Client: The target is a bacterial dirigent protein: MKFRKLATGFVTLALVSAVASGPAIAQQPVAAPVAKKYTTLVLNQGVPKIDVLTTMVGQDIESIVIFSAPLTTKAGKSAGNVAGFLTDLEIGATGSEIRFRNISFMLKGGQIIANGTGEYESTDRELPVQRPSKIAIIGGTGKYIGASGEVITRKNADGTFRHVFRLLK

The starting minibinder is: MSEEKKEISKILEGIIKPLKKILKGALKELYNAKQEEKENPGDEEIEEKIEALKEIIYDLKVIIYKLMDIYEENNQ

In silico complex, binder last:
């Protein structure tokens, strides 16, 4: 077999690589990402009322954490309520629980709906202190129709919470 | 809070904390057993271990959450 048949193999591989690289790169320059504009909303949350339901579903243990709390502005004015539930998704290697978080912020003029996951100790009903949680804003109602972005939640040492909403314009 | 309620809270903390530690250990063991099951599908010893761990974990969660409810009610 001539050296050129081995070179043909390399050329074929190079052509496949060039085709995969060349058309994707050469067709259009990739524009730099446009900086996203956000409206920031900050709400404080009181100490939540928490209920936990634990059951067996088939051979699986299910814990559902249900919570609600009042919301206030930074100035301390009533701003509505938050309610939600957490469902177990997975056991972590350290004996932690990964939970699906489903939260409604019931505000004046409408709701903001947020979903995502968080990692909890198995008997923790709340986020650990100093571990902020970030979940997606997936929609809203009324004033907040079409809402998207994220909410960042932090637990304070006194058991209250702070929510920072980054709402896409 | 009264002195009696403070004593009850300390007793409940002394019961709840060790149970949470045992639960965390049992959850770690369940995680490990589930990894073993993925590598050895259909192994009856592994399946039996998983079922036993699930029963223990369920009972621990029920007991711990009941104790936490009593603890919170005592601290009102």
């Amino acid at each position: 077999m001539k050296f050129r048949k081995l070179a043909t193999g390399f050329v074929t591989l190079a052509l496949v690589s060039a085709v995969a690289s060349g058309p994707a790169i050469a067709q259009q320059p990739v524009a730099a990402p446009v900086a996203k504009k956000y409206t920031t909303l900050v709400l404080n949350q009181g100490v939540p009322k928490i209920d936990v339901l634990t059951t067996m579903v088939g051979q699986d243990i299910e814990s559902i954490v249900i919570f609600s709390a009042p919301l206030t502005t930074k100035a301390g004015k009533s701003a509505g309520n938050v309610a939600g539930f957490l469902t177990d998704l997975e056991i972590g290697a350290t004996g932690s629980e990964i939970r699906f978080r489903n939260i409604s912020f019931m505000l004046k003029g409408g709701q903001i709906i947020a979903n995502g996951t968080g990692e909890y100790e198995s008997t923790d009903r709340e986020l650990p202190v100093q571990r902020p949680s970030k979940i997606a804003i997936i929609g809203g109602t009324g004033k907040y129709i079409g809402a998207s972005g994220e909410v960042i939640t932090r637990k304070n040492a006194d058991g209250t919470f702070r929510h920072v909403f980054r709402l896409l314009k | 809070m009264s002195e009696e309620k403070k004593e009850i809270s300390k007793i409940l903390e002394g019961i709840i904390k060790p149970l949470k530690k045992i639960l965390k250990g049992a959850l770690k063991e369940l995680y490990n057993a589930k990894q073993e099951e993925k590598e050895n599908p259909g192994d009856e010893e592994i399946e039996e271990k998983i079922e036993a761990l699930k029963e223990i974990i369920y009972d621990l969660k029920v007991i711990i959450y009941k104790l936490m409810d009593i603890y919170e009610e005592n601290n009102q």

Consultant: All structures and outcomes here are model predictions, untested by experiment.

Client: Binder K28, on helix 1, rests against target T94. What happens to binding in the K28I mutant?

Consultant: It likely goes up, making this the reference, our best design so far. Isoleucine keeps the T94 contact, though binder K20 leaves target T123. A branched hydrocarbon probably suits threonine's methyl group better than a flexible, charged lysine.

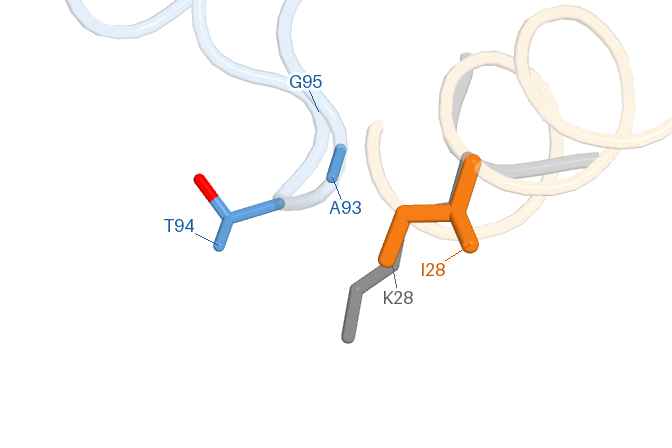
K28I near target T94, with the old side chain gray, the new one orange and target residues blue. In every panel, a dashed line is a polar contact in that particular model; the text goes by what most predictions agree on, which may be fewer bonds.

Client: On helix 2, Y65 lies against target V52, T123 and R125. What's the verdict on Y65L?

Consultant: Unfavourable, with weaker predicted binding. The model cannot place this mutant reliably. Lacking the ring and hydroxyl, leucine may be unable to span those residues.

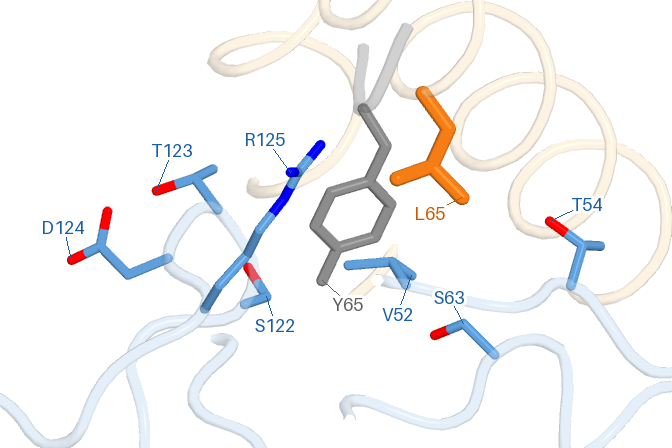
Y65L with target V52, T123 and R125.

Client: I'm tempted to drop E51D, K54T and M68L from the panel. Would that mean missing a better binder? E51 grazes target Q59, K54 pairs with target D60 and touches I61, and M68 meets target T123 and R125.

Consultant: Yes, it is predicted to bind better and becomes the reference. D51 hydrogen-bonds to target Q59, binder T54 nestles against target M56, Q59 and I61, and L68 keeps only T123. Binder K20 also gains a salt bridge to target D124. Shorter side chains may fit more snugly, but no single swap can take the credit.

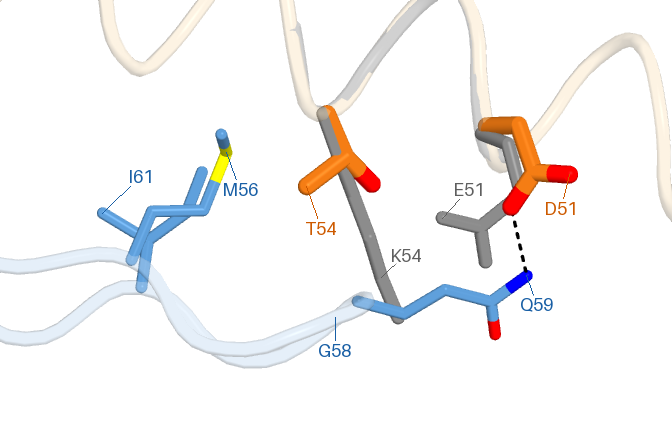
K54T and E51D near target M56, Q59 and I61, with the old binder laid onto the new pose.

Client: Y58 covers target T54, T55, M56 and I61, while binder K61 bonds with target S63, D88 and E97. How does binding respond to Y58F with K61R?

Consultant: It likely falls sharply. Arginine keeps all three partners, but F58 loses target I61, and binder L27, V62 and I64 each lose a contact. The bulkier arginine may shift the helices, though this mutant cannot separate the swaps.

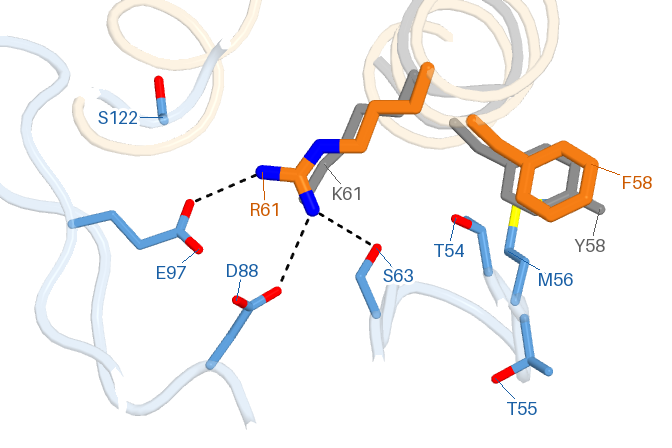
K61R and Y58F with target T54, M56, D88 and E97.

Client: E47 skims target Q59, and E72 forms a salt bridge with target R125. What's the verdict on E47K with E72A?

Consultant: Neutral. Predicted binding is about unchanged, so the reference stays. K47 still skims Q59, and A72 hardly reaches R125. The lost bridge seems dispensable, perhaps because binder D69 can also pair with R125.

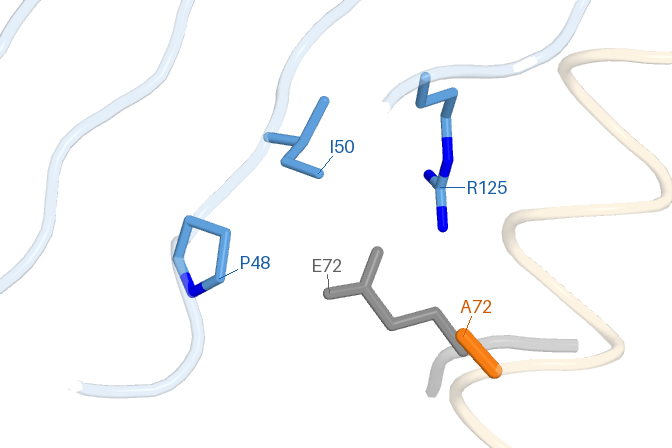
E72A near target R125.

Client: Would I miss a better binder by dropping L23N, Y58F and Y65F? L23 brushes target S122 and T123, Y58 covers the target's T54 stretch, and Y65 meets target V52, T123 and R125.

Consultant: No, drop that mutant; predicted binding declines. All three positions keep their neighbours, but binder K61 loses target E97 and binder L27 loses target G95. Removing hydroxyls or making position 23 polar might disturb the fit.

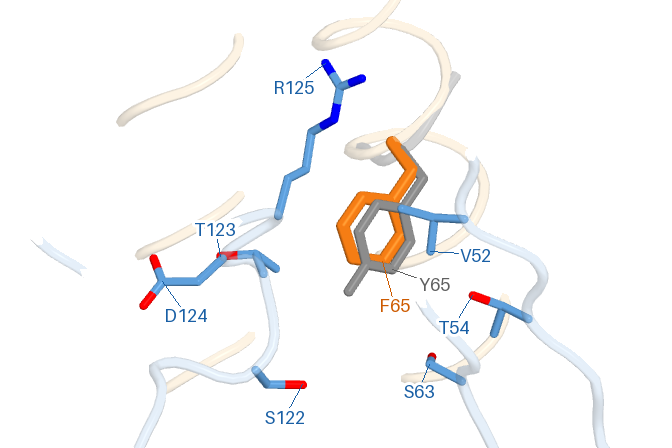
Y65F with target V52, T123 and R125.

Client: K20 pairs with target D124, and L68 leans on target T123. What happens with K20N and L68Q?

Consultant: Binding likely goes down. N20 touches T123 but gives up the salt bridge. Q68 hydrogen-bonds to T123's backbone and contacts target R125, which binder Y65 loses. The new bond may not repay those losses.

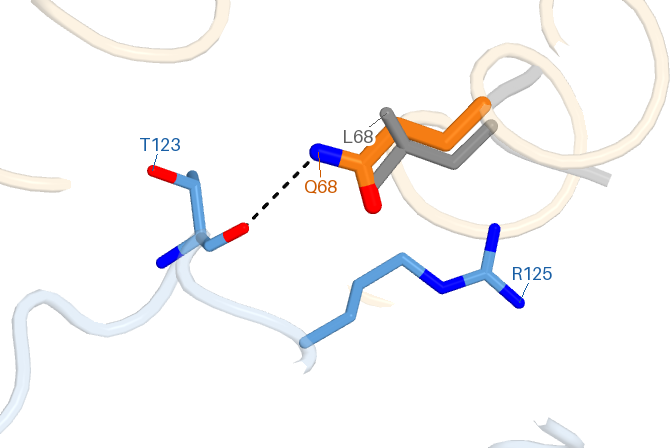
L68Q with target T123 and R125.

Client: V62 sits against target T54. Your verdict on V62T?

Consultant: Neutral, with similar predicted binding and no change of reference. Threonine makes no lasting target contact, suggesting that the valine contributes little.

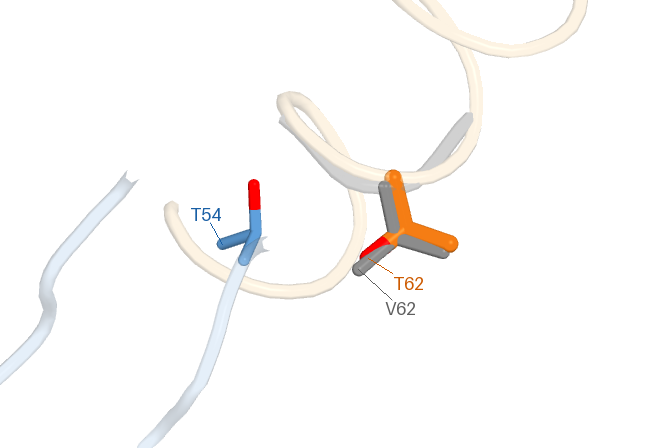
V62T beside target T54.

Client: Would skipping Y58F alone cost me a better binder? The tyrosine lies across target T54, T55, M56 and I61.

Consultant: No, it is expected to bind about the same. Phenylalanine keeps all four contacts, so the hydroxyl looks optional. That points to the accompanying swaps, or the combinations, as the cause of the earlier Y58F mutants' declines.

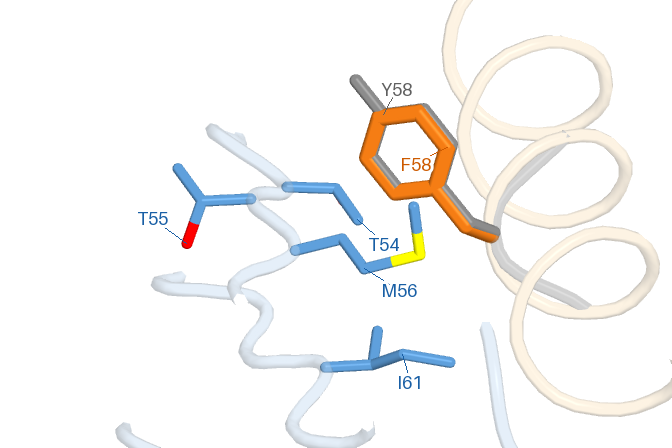
Y58F with target T54, T55, M56 and I61.

Client: I28 touches target T94, and D51 hydrogen-bonds to target Q59. Where does binding go with I28Q and D51T?

Consultant: Likely down. T51 preserves the hydrogen bond, whereas Q28 leaves T94 and only grazes target A93. That fits a nonpolar preference at 28, although D51T may contribute.

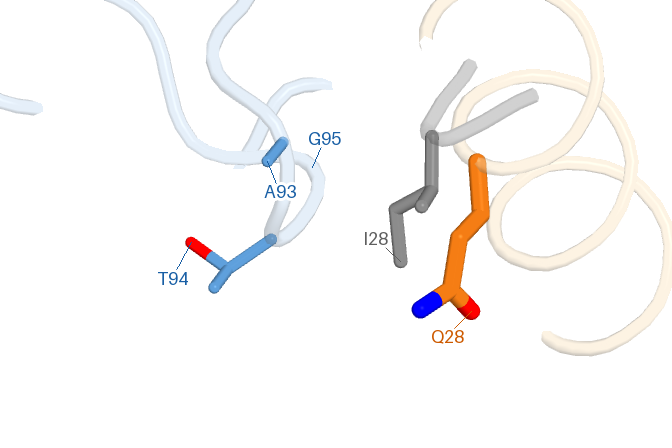
I28Q near target A93 and T94.

Client: What's the verdict on K20P, replacing the lysine paired with target D124?

Consultant: Very unfavourable, with much weaker predicted binding and no dependable pose. Proline removes the charge and cannot donate a backbone hydrogen bond, so it probably distorts helix 1 too.

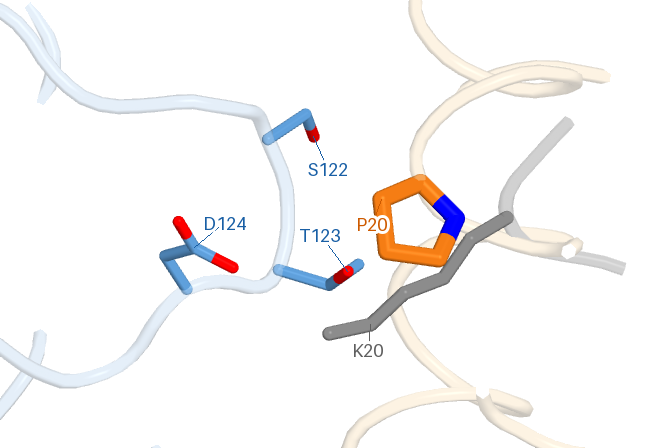
K20P near target T123 and D124, with the mutant laid onto the earlier design's pose.

Client: L27 contacts target I91 and G95, and I64 contacts target T123. If I drop L27V with I64V, do I miss a better binder?

Consultant: Yes, keep it; predicted binding improves, and it is the new reference. V27 adds target S122, while V64 nearly lets go of T123. Binder K20 and L23 settle onto T123, and L30 onto I91, although binder K24 loses its bridge to target E121. Together, the smaller side chains may let helix 1 sit closer.

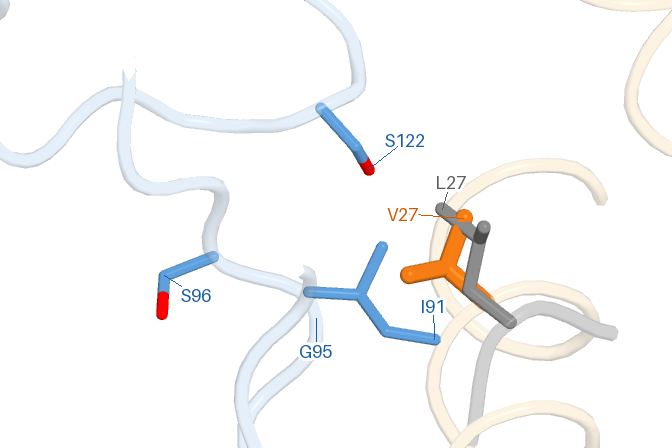
L27V with target I91, G95 and S122.

Client: K20 now touches target T123 as well as pairing with D124, and E47 still skims target Q59. What do K20E and E47A do to binding?

Consultant: They likely weaken it. A47 remains marginal, and E20 keeps T123 but loses the bridge. Putting an acid near D124 is the probable cost, since every mutant lacking K20 has fared worse.

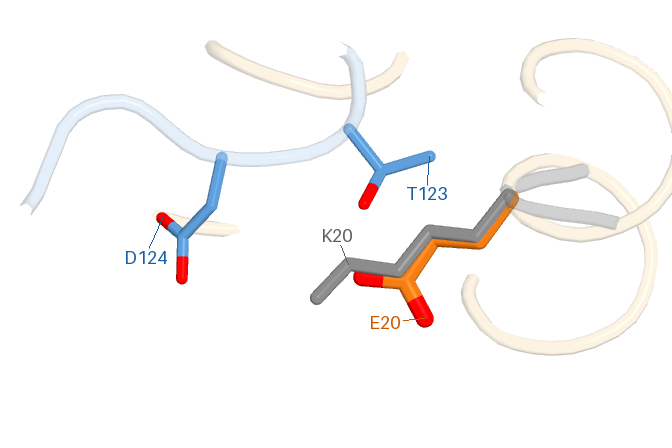
K20E with target T123 and D124.

Client: E72 pairs with target R125 but lies near the like-charged target E126. Your verdict on E72D?

Consultant: Neutral. Predicted binding barely moves, and the reference stands. Aspartate keeps both the attraction and the repulsion, so length seems unimportant here.

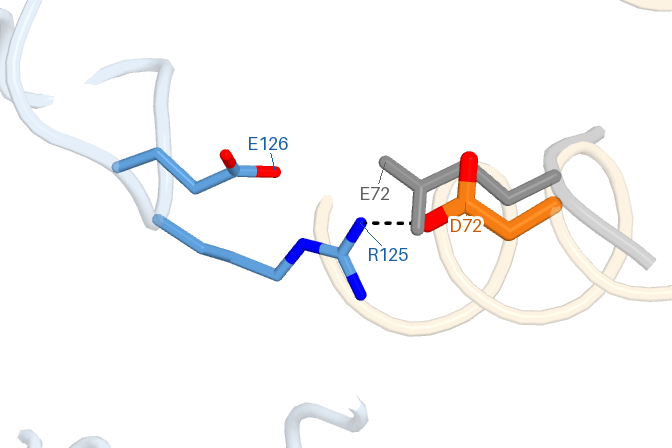
E72D with target R125 and E126.

Client: Would dropping L23Y, E37Q and Y65F mean missing a better binder? L23 rests on target T123, and E37 has no regular partner. Y65 now touches target V52, D124 and R125 and hydrogen-bonds to R99 and the S122 backbone.

Consultant: No, predicted binding declines steeply. F65 stays in place but loses both hydrogen bonds, Y23 contacts target S122 and T123, and Q37 grazes target Q59. Binder V27 and L30 lose contacts, so the large Y23 may wedge helix 1 away, compounding the missing hydroxyl.

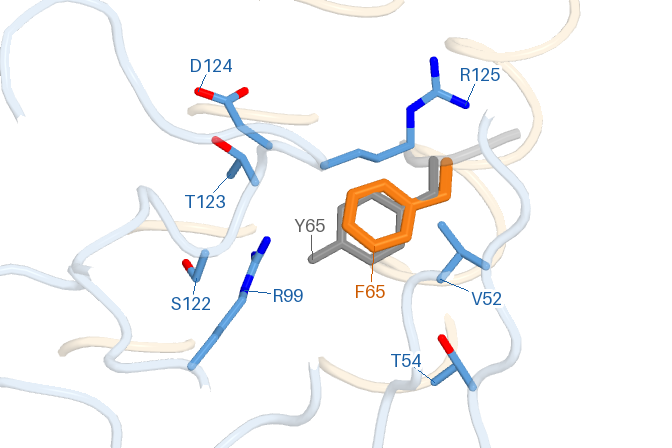
Y65F with target V52, R99, S122 and R125.

Client: Y58 covers target T54, T55 and M56, and Y65 bonds to target R99 and S122. What happens with Y58S and Y65F?

Consultant: Binding likely drops a long way, and the model finds no convincing placement. Serine cannot cover what a ring does, and phenylalanine cannot make those hydrogen bonds, so two anchors probably weaken together.

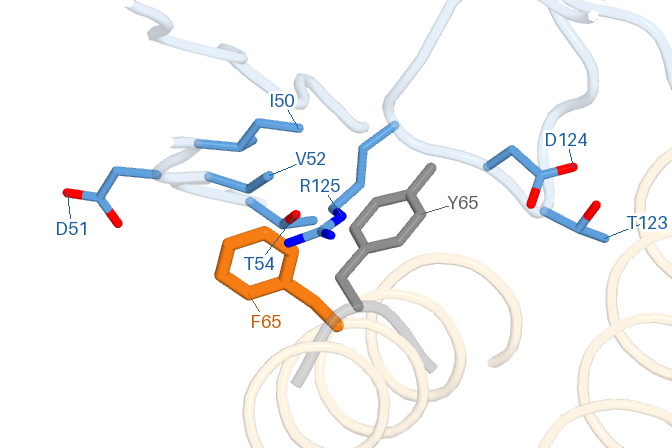
Y65F near target V52, D124 and R125, with the mutant laid onto the earlier design's pose.

Client: Which design is best overall?

Consultant: The one carrying L27V, K28I, E51D, K54T, I64V and M68L. It is predicted to bind far better than the start, with a confidently modelled interface: MSEEKKEISKILEGIIKPLKKILKGAVIELYNAKQEEKENPGDEEIEEKIDALTEIIYDLKVIVYKLLDIYEENNQ

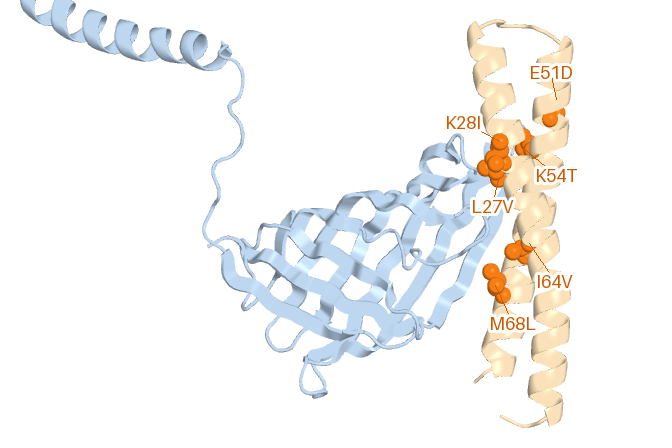
The final complex, with the target pale blue, the binder pale orange and the changed side chains as orange spheres.

Client: So what does this target want from a binder?

Consultant: On helix 2, the predictions favor an aromatic ring at 58 over target T54 to M56, and tyrosine at 65 reaching target R99 and S122. They favor lysine at 61 for target D88 and E97, and short polar residues at 51 and 54 near target Q59. On helix 1, they favor lysine at 20 for target D124, and modest nonpolar side chains at 23, 27 and 28. Binder L30 and Y31 cover target I91, and D69 pairs with target R125, though none was varied. Positions 47, 62 and 72 look tolerant.

Avoid proline at 20 and leucine at 65. On evidence from combined swaps only, be wary of an acid at 20, asparagine or tyrosine at 23, glutamine at 28, serine at 58, arginine at 61 and phenylalanine at 65.